Side-chain replacements in a nanobody against Acinetobacter peptidyl-prolyl cis-trans isomerase C

The target is peptidyl-prolyl cis-trans isomerase C from Acinetobacter, a type of enzyme that interconverts the cis and trans forms of peptide bonds preceding proline. The site spans strands, helices and loops, and mixes hydrophobic side chains with polar groups and exposed backbone.

Target sequence: MQTAIVRHILVKDKDLAEQLKKKLQSGADFAKLAKQYSTCNSAKRGGELGEVKKGQLVPVIDKVVFTAAERVLQGPIKSQFGYHLLEVKFRMGSLR

Starting nanobody (VHH) sequence: EVQLVESGGGLVQPGRSLTLSCAASGFTFSNYAMGWYRQAPGKQRELVAAISNRYTTYIDSVRGRFTISRDNAKNSIYLQMNSLRPEDTALYYCARHSGSDLESIIIDYWGQGTQVTVSS

A model of the two together, with the target as the first chain:
Amino acid sequence: MQTAIVRHILVKDKDLAEQLKKKLQSGADFAKLAKQYSTCNSAKRGGELGEVKKGQLVPVIDKVVFTAAERVLQGPIKSQFGYHLLEVKFRMGSLR
Amino acid sequence: EVQLVESGGGLVQPGRSLTLSCAASGFTFSNYAMGWYRQAPGKQRELVAAISNRYTTYIDSVRGRFTISRDNAKNSIYLQMNSLRPEDTALYYCARHSGSDLESIIIDYWGQGTQVTVSS
């Protein structure tokens, strides 16, 4: 079973997602921006989704989490929930 | 034990309707957002519709044709599918989101799925 440690920001507005992406690429504190702007429940934990198993996330995000380069900011990714910014801190492969 | 059991799938002609049901057990149903997802052969699983106690959302290709609903007294969600098209052919899954809002993007549980086939 593959698992990943992920942090994540979700916002409704595309322009806000792009602004946050630029701030993060310039060194802004991910946890602070997540607490301030993210609409996901993980906002209160600074955007930490914790350890997630492959298949455990909504599909459009799951694909990114289990294919993207580790420690590289991803997004904005559009879904019916808004625009996602995410970073895979690391992945562990455990086939089950 | 959490269980999600889908039913109502079948083989239908284009333009017809089906209603899918998902019966849930083993948890406090009203605390969770729920969704219908589908997977066509050779494709990635995709959202169809999701519902919280207050809000619904639909992908564009089904908006106006499909209606998600929930009945907290029966611990169930439903998907009314009207004007079915061959491209709606897929295995349809009931899913429980990890929290009460649609934006709870971790899916805690998936059902086994019910097959919908739309064919002449």

All structures and effects on binding described here come from computation, not experiment. Residues are numbered sequentially along each chain, with no antibody numbering scheme.

In the starting complex, the binder's CDR3 runs along target residues Gln56 to Val58 and also reaches Lys12 and Phe81. Framework and CDR2 residues add contacts around the target's Pro59 and Gln80. Each mutant is made from, and compared with, the best design so far, called the baseline.

1. I105A shortens a CDR3 isoleucine that nestles against the target's His8, Val58, Ile61 and His84 and shares a main-chain hydrogen bond with Val58. The variant is one to drop, predicted to bind far worse. No reliable complex emerges, so there are no new contacts to read, but a lone methyl group probably leaves this hollow underfilled.

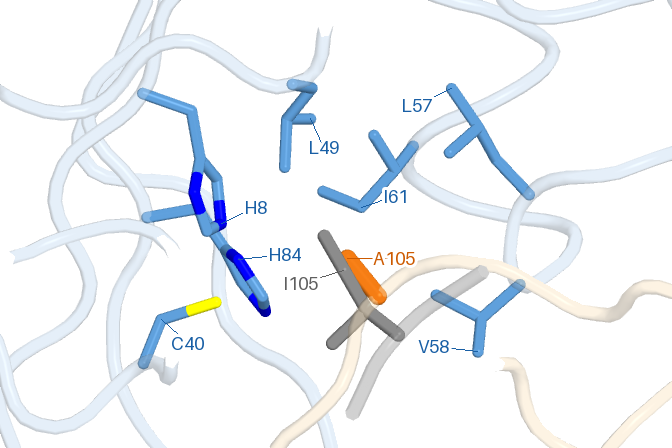
I105A, with the old side chain in gray, the new one in orange, and target residues including His8, Val58, Ile61 and His84 in blue. Throughout, dashed lines are the polar contacts of just the one model drawn; some don't hold up in repeat predictions, and the text doesn't count them.

2. I107Y puts an aromatic ring where the binder's Ile107 leans on target Val58 and pairs its backbone with that of Gln56. The model suggests that this leaves affinity far lower than before. The mutant cannot be placed with confidence; the ring may be too bulky to let the backbones meet.

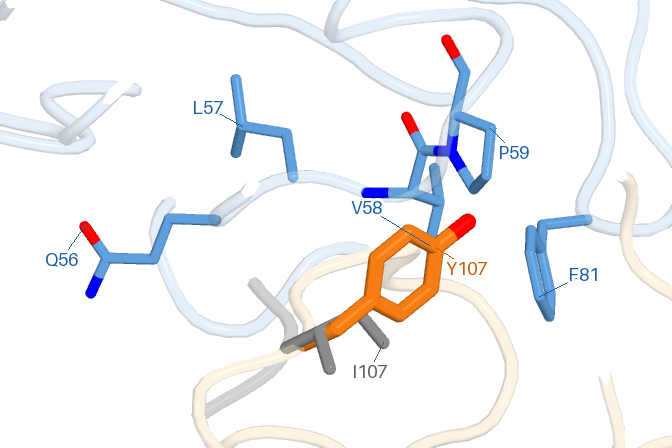
I107Y laid onto the baseline's pose, beside target Gln56, Val58, Pro59 and Phe81.

3. I105Y brings tyrosine to the CDR3 position lodged among the target's His8, Val58 and His84. Swapped into the baseline, it severely impairs predicted binding. The binding mode is uncertain, but I suspect that a space suited to isoleucine cannot take a long, rigid ring.

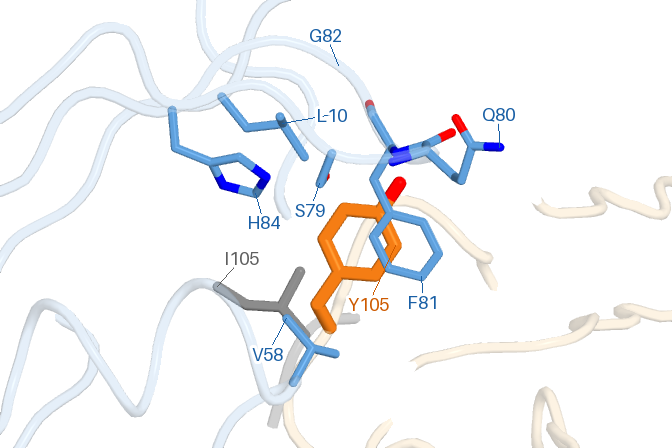
I105Y superimposed on the baseline's pose, among target Leu10, Val58, Phe81 and His84.

4. I105T keeps the beta branch of the isoleucine that touches target Val58 and Ile61, in a smaller, polar side chain. If it is made, the binder is expected to bind far worse. No dependable structure results. Branching alone seems insufficient, and burying a hydroxyl here may be costly.

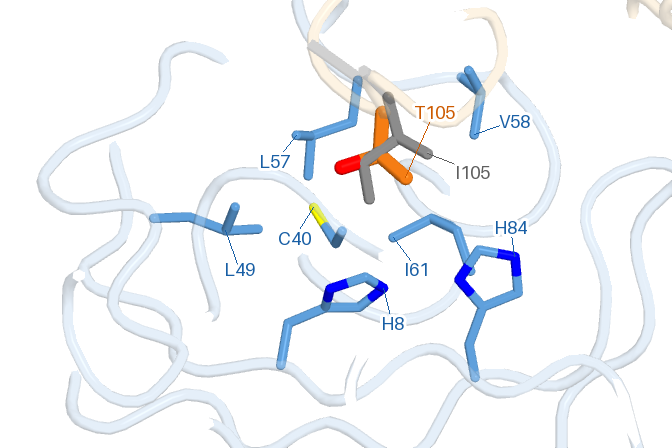
I105T, with target His8, Val58, Ile61 and His84.

5. L102I moves the branch point of a CDR3 leucine that rests on the target's Phe81. Given this replacement, the binder will likely bind worse, according to the model. Its placement is unresolved, but as the two residues are isomers, shape is a likelier cause than hydrophobicity.

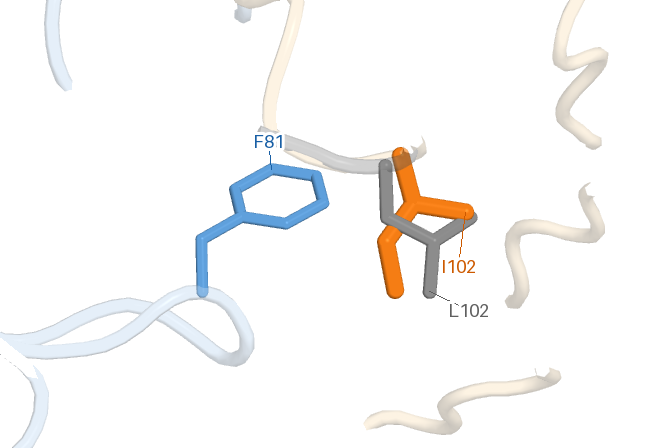
L102I beside target Phe81.

6. I107V trims one carbon from the binder side chain lying against target Val58. This variant is a discard, with much weaker computed binding. The model settles on no clear arrangement; perhaps valine lacks the reach to support the neighbouring backbone bond to target Gln56.

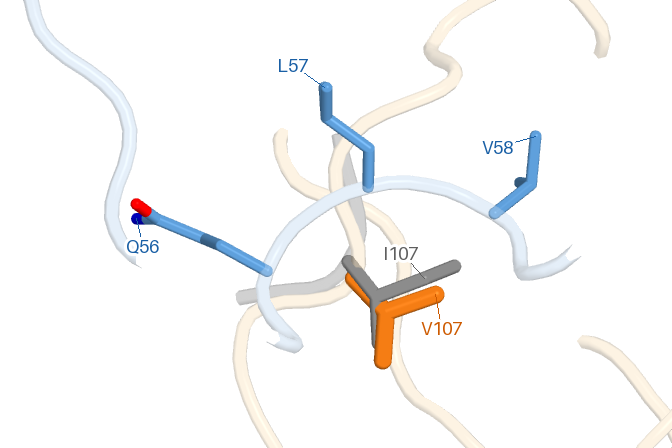
I107V, with target Gln56, Leu57 and Val58.

7. I106L reshapes the CDR3 residue that contacts the target's Val52, Gln56 and Leu57. The model puts affinity lower than before. It offers no trustworthy geometry, so I can only infer that leucine's different branching fits less well while adding no new kind of interaction.

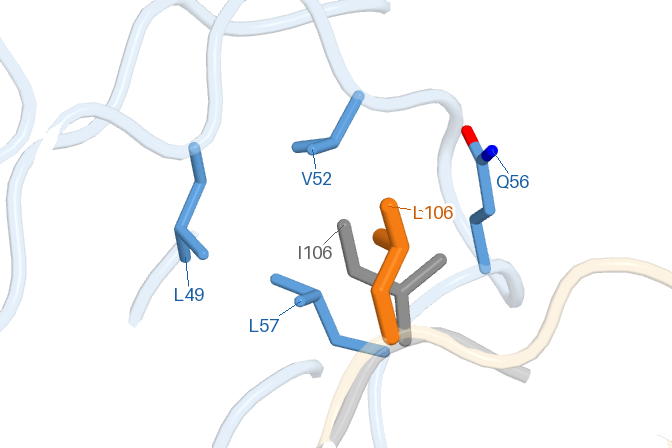
I106L, with target Leu49, Val52, Gln56 and Leu57.

8. E103W replaces a CDR3 glutamate that lies against target Leu10 and forms a salt bridge with Lys12. Introduced into the baseline, it sharply weakens modelled binding. The complex is poorly defined. Tryptophan cannot keep the charge pair, and its bulk may add to the cost.

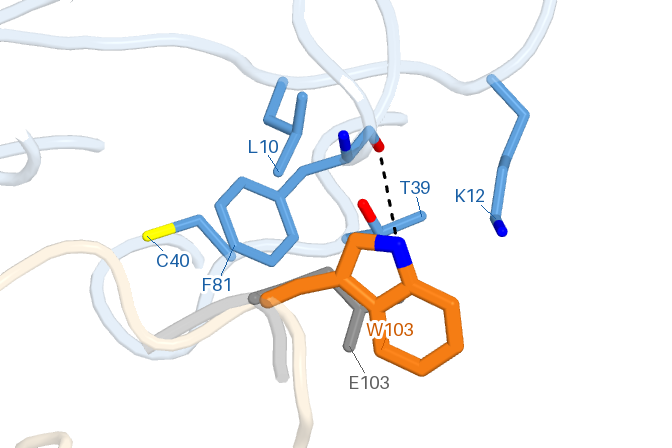
E103W, with target Leu10, Lys12, Thr39 and Phe81.

9. I106Y sets a phenol ring where the binder's isoleucine meets target Val52, Gln56 and Leu57. With this change, the binder is predicted to bind far worse. No convincing docking is found, possibly because the ring is too large and stiff for that surface.

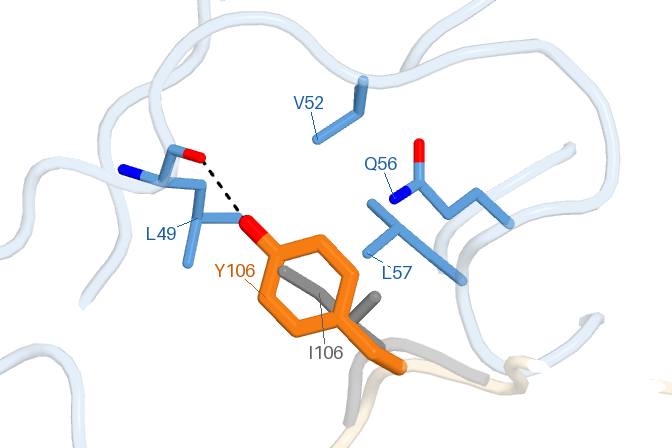
I106Y near target Leu49, Val52, Gln56 and Leu57.

10. I106Q exchanges the same isoleucine, next to target Val52, Gln56 and Leu57, for a flexible amide. Given glutamine, the binder is expected to bind better, and this mutant becomes the baseline. Gln106 gives up Val52 and Gln56 but keeps Leu57, and it now lies against target Leu49 and hydrogen-bonds to its backbone. The binder's Ile105 also picks up target Phe81. Glutamine probably suits the spot because its methylenes preserve some packing while its tip reaches a polar partner.

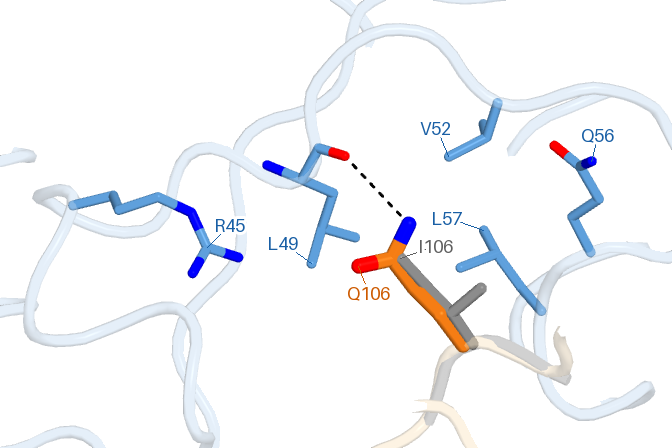
I106Q, with target Arg45, Leu49, Val52 and Leu57.

11. I107V is now made alongside Gln106, where the binder's Ile107 touches target Leu57 as well as Val58. The variant is again one to drop, computed to bind far worse. Its orientation is uncertain, but the same loss in both backgrounds suggests that isoleucine's extra carbon matters regardless of that neighbour.

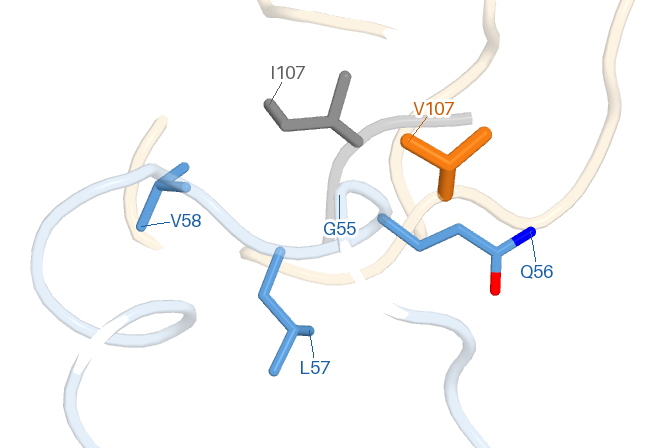
I107V beside target Gly55, Gln56, Leu57 and Val58.

12. E103I makes a hydrophobe of the binder glutamate that pairs with target Lys12 and, in this baseline, contacts Leu10 and Thr39. The model indicates much lower affinity than before. New contacts cannot be assigned, though any packing against Leu10 apparently fails to repay the lost salt bridge.

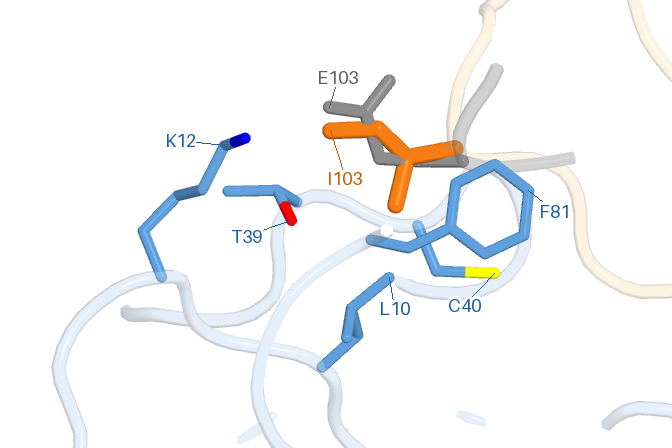
E103I, with target Leu10, Lys12 and Thr39.

13. S104D places a carboxylate at a CDR3 position where serine only grazes the target's Asn41. Swapped into the baseline, it greatly boosts predicted binding, and I106Q+S104D is carried forward. Asp104 sits against Asn41 and hydrogen-bonds to its backbone, presumably by accepting from the amide NH. Elsewhere, the binder's Ser98 gains a hydrogen bond to Asn41, and its Glu103 now presses against target Lys12. A loosely engaged position seems to have become an anchor that steadies the surrounding loop.

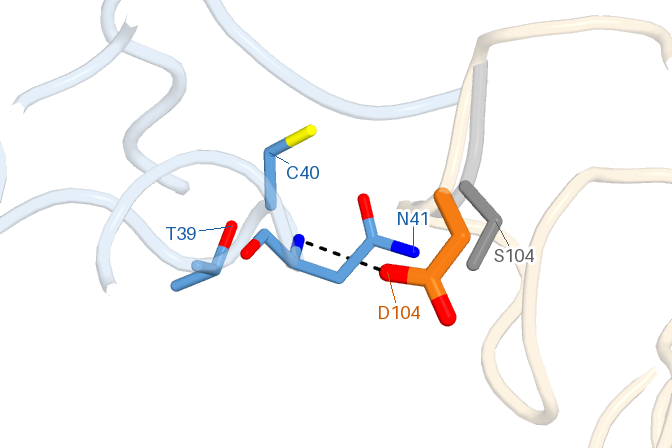
S104D, with target Thr39, Cys40 and Asn41.

14. Q106D substitutes a shorter, charged residue for the binder glutamine that bonds to the backbone of target Leu49 and contacts Leu49 and Leu57. If it is made, binding is predicted to be far worse. Asp106 retains only the Leu57 contact, and the binder's Ile107 loses its own contact with Leu57. Aspartate is probably too short to reach Leu49, and it leaves a charge beside hydrophobic side chains.

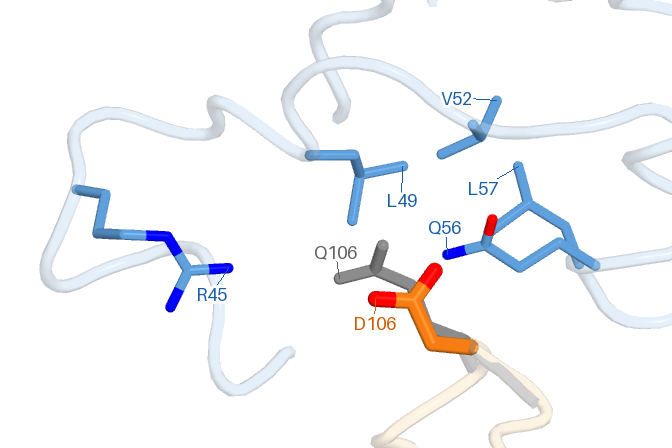
Q106D, with target Arg45, Leu49, Val52 and Leu57.

15. I105L shifts the branching of the binder isoleucine now seated against target His8, Val58 and Phe81. With leucine there, the model says the binder will likely bind far worse. It yields no credible complex. Taken with alanine, threonine and tyrosine, this suggests that the hollow selects for shape as well as size and hydrophobicity.

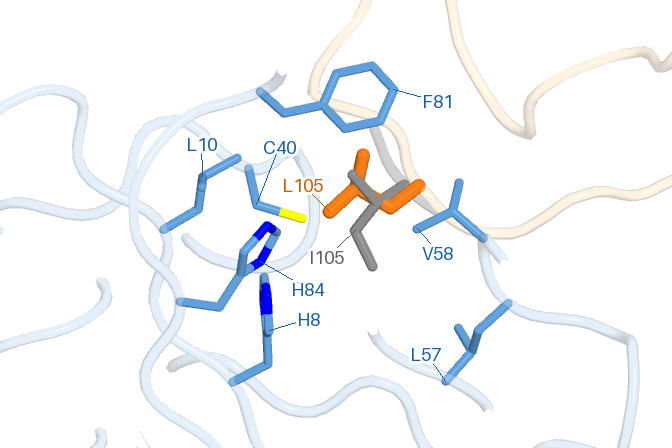
I105L among target His8, Val58, Phe81 and His84.

16. D104H puts an imidazole in place of the binder carboxylate that bonds to the backbone of target Asn41. This variant is set aside, its predicted binding much poorer. The interface cannot be modelled reliably, but histidine, bulkier and mostly neutral, is unlikely to reproduce aspartate's hydrogen bond.

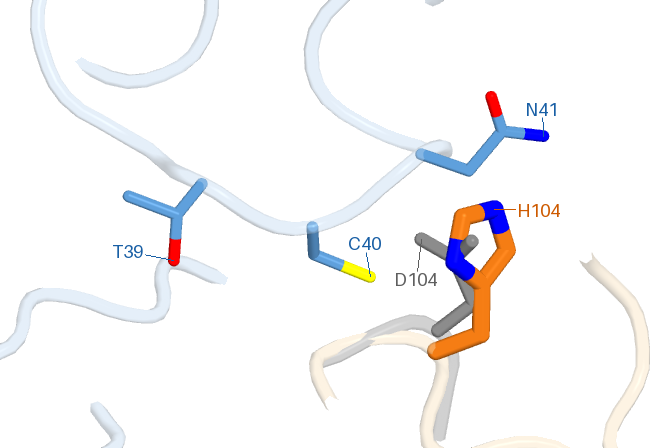
D104H beside target Thr39, Cys40 and Asn41.

17. I107W installs an indole where the binder's isoleucine covers target Leu57 and Val58 and pairs with the Gln56 backbone. The model suggests that affinity ends up far below the baseline's. No well-defined placement survives. With valine and tyrosine also disfavored, this position appears to have a narrow tolerance for size.

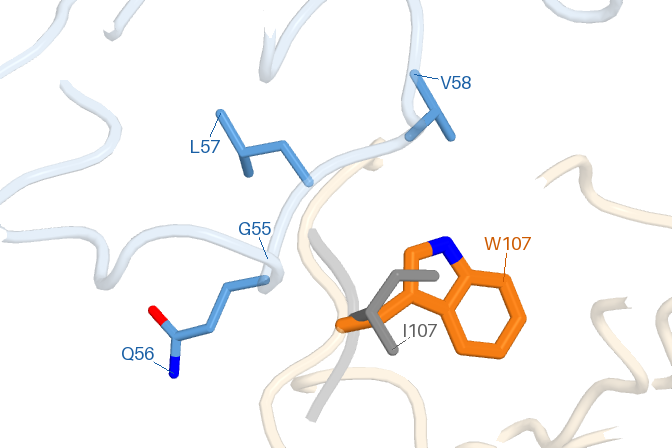
I107W, with target Gly55, Gln56, Leu57 and Val58.

18. E103F gives a phenyl ring to the binder position that contacts target Leu10, Lys12 and Thr39 and makes the salt bridge to Lys12. Placed in the baseline, it heavily impairs computed binding. The geometry is again in doubt, but the missing negative charge, shared with the tryptophan and isoleucine mutants, is the simplest explanation.

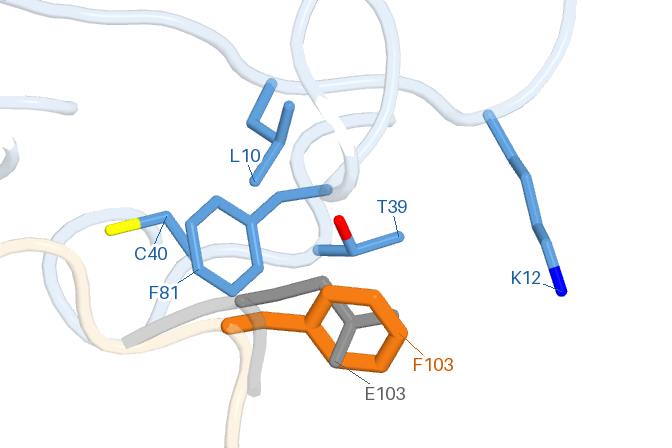
E103F, with target Leu10, Lys12, Thr39 and Phe81.

The best design of the series is I106Q+S104D, predicted to bind far better than the starting nanobody, with a confidently modelled interface.

Final sequence: EVQLVESGGGLVQPGRSLTLSCAASGFTFSNYAMGWYRQAPGKQRELVAAISNRYTTYIDSVRGRFTISRDNAKNSIYLQMNSLRPEDTALYYCARHSGSDLEDIQIDYWGQGTQVTVSS

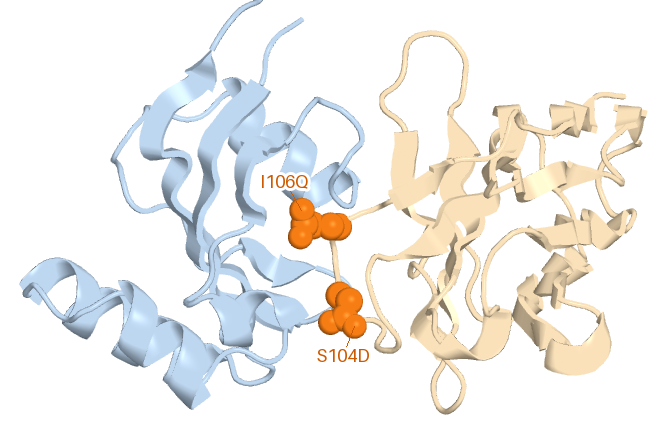
The whole final complex, with the target in pale blue, the binder in pale orange, and the binder's Asp104 and Gln106 side chains as orange spheres.

For this target, the predictions favor a CDR3 that combines closely fitted aliphatic residues with well-placed polar ones. Isoleucine is preferred at binder positions 105 and 107, where the main chain pairs with target Val58 and Gln56 and the side chains cover His8, Leu57, Val58 and Phe81. Leucine is preferred to isoleucine at 102, against target Phe81. The polar positions call for glutamate at 103 to pair with target Lys12, aspartate at 104 for the Asn41 backbone, and glutamine at 106 for the Leu49 backbone.

Around this loop, the binder's Tyr37 and Arg45 meet target Pro59, its Leu47 and Thr57 meet Gln80, and its Trp110 bonds to the Gly55 backbone, though no mutant tests these positions. The predictions argue against aromatic rings from 103 through 107, against losing the acid at 103 or 104, and against a short acid at 106. Even conservative exchanges among isoleucine, leucine and valine are disfavored wherever they are tried.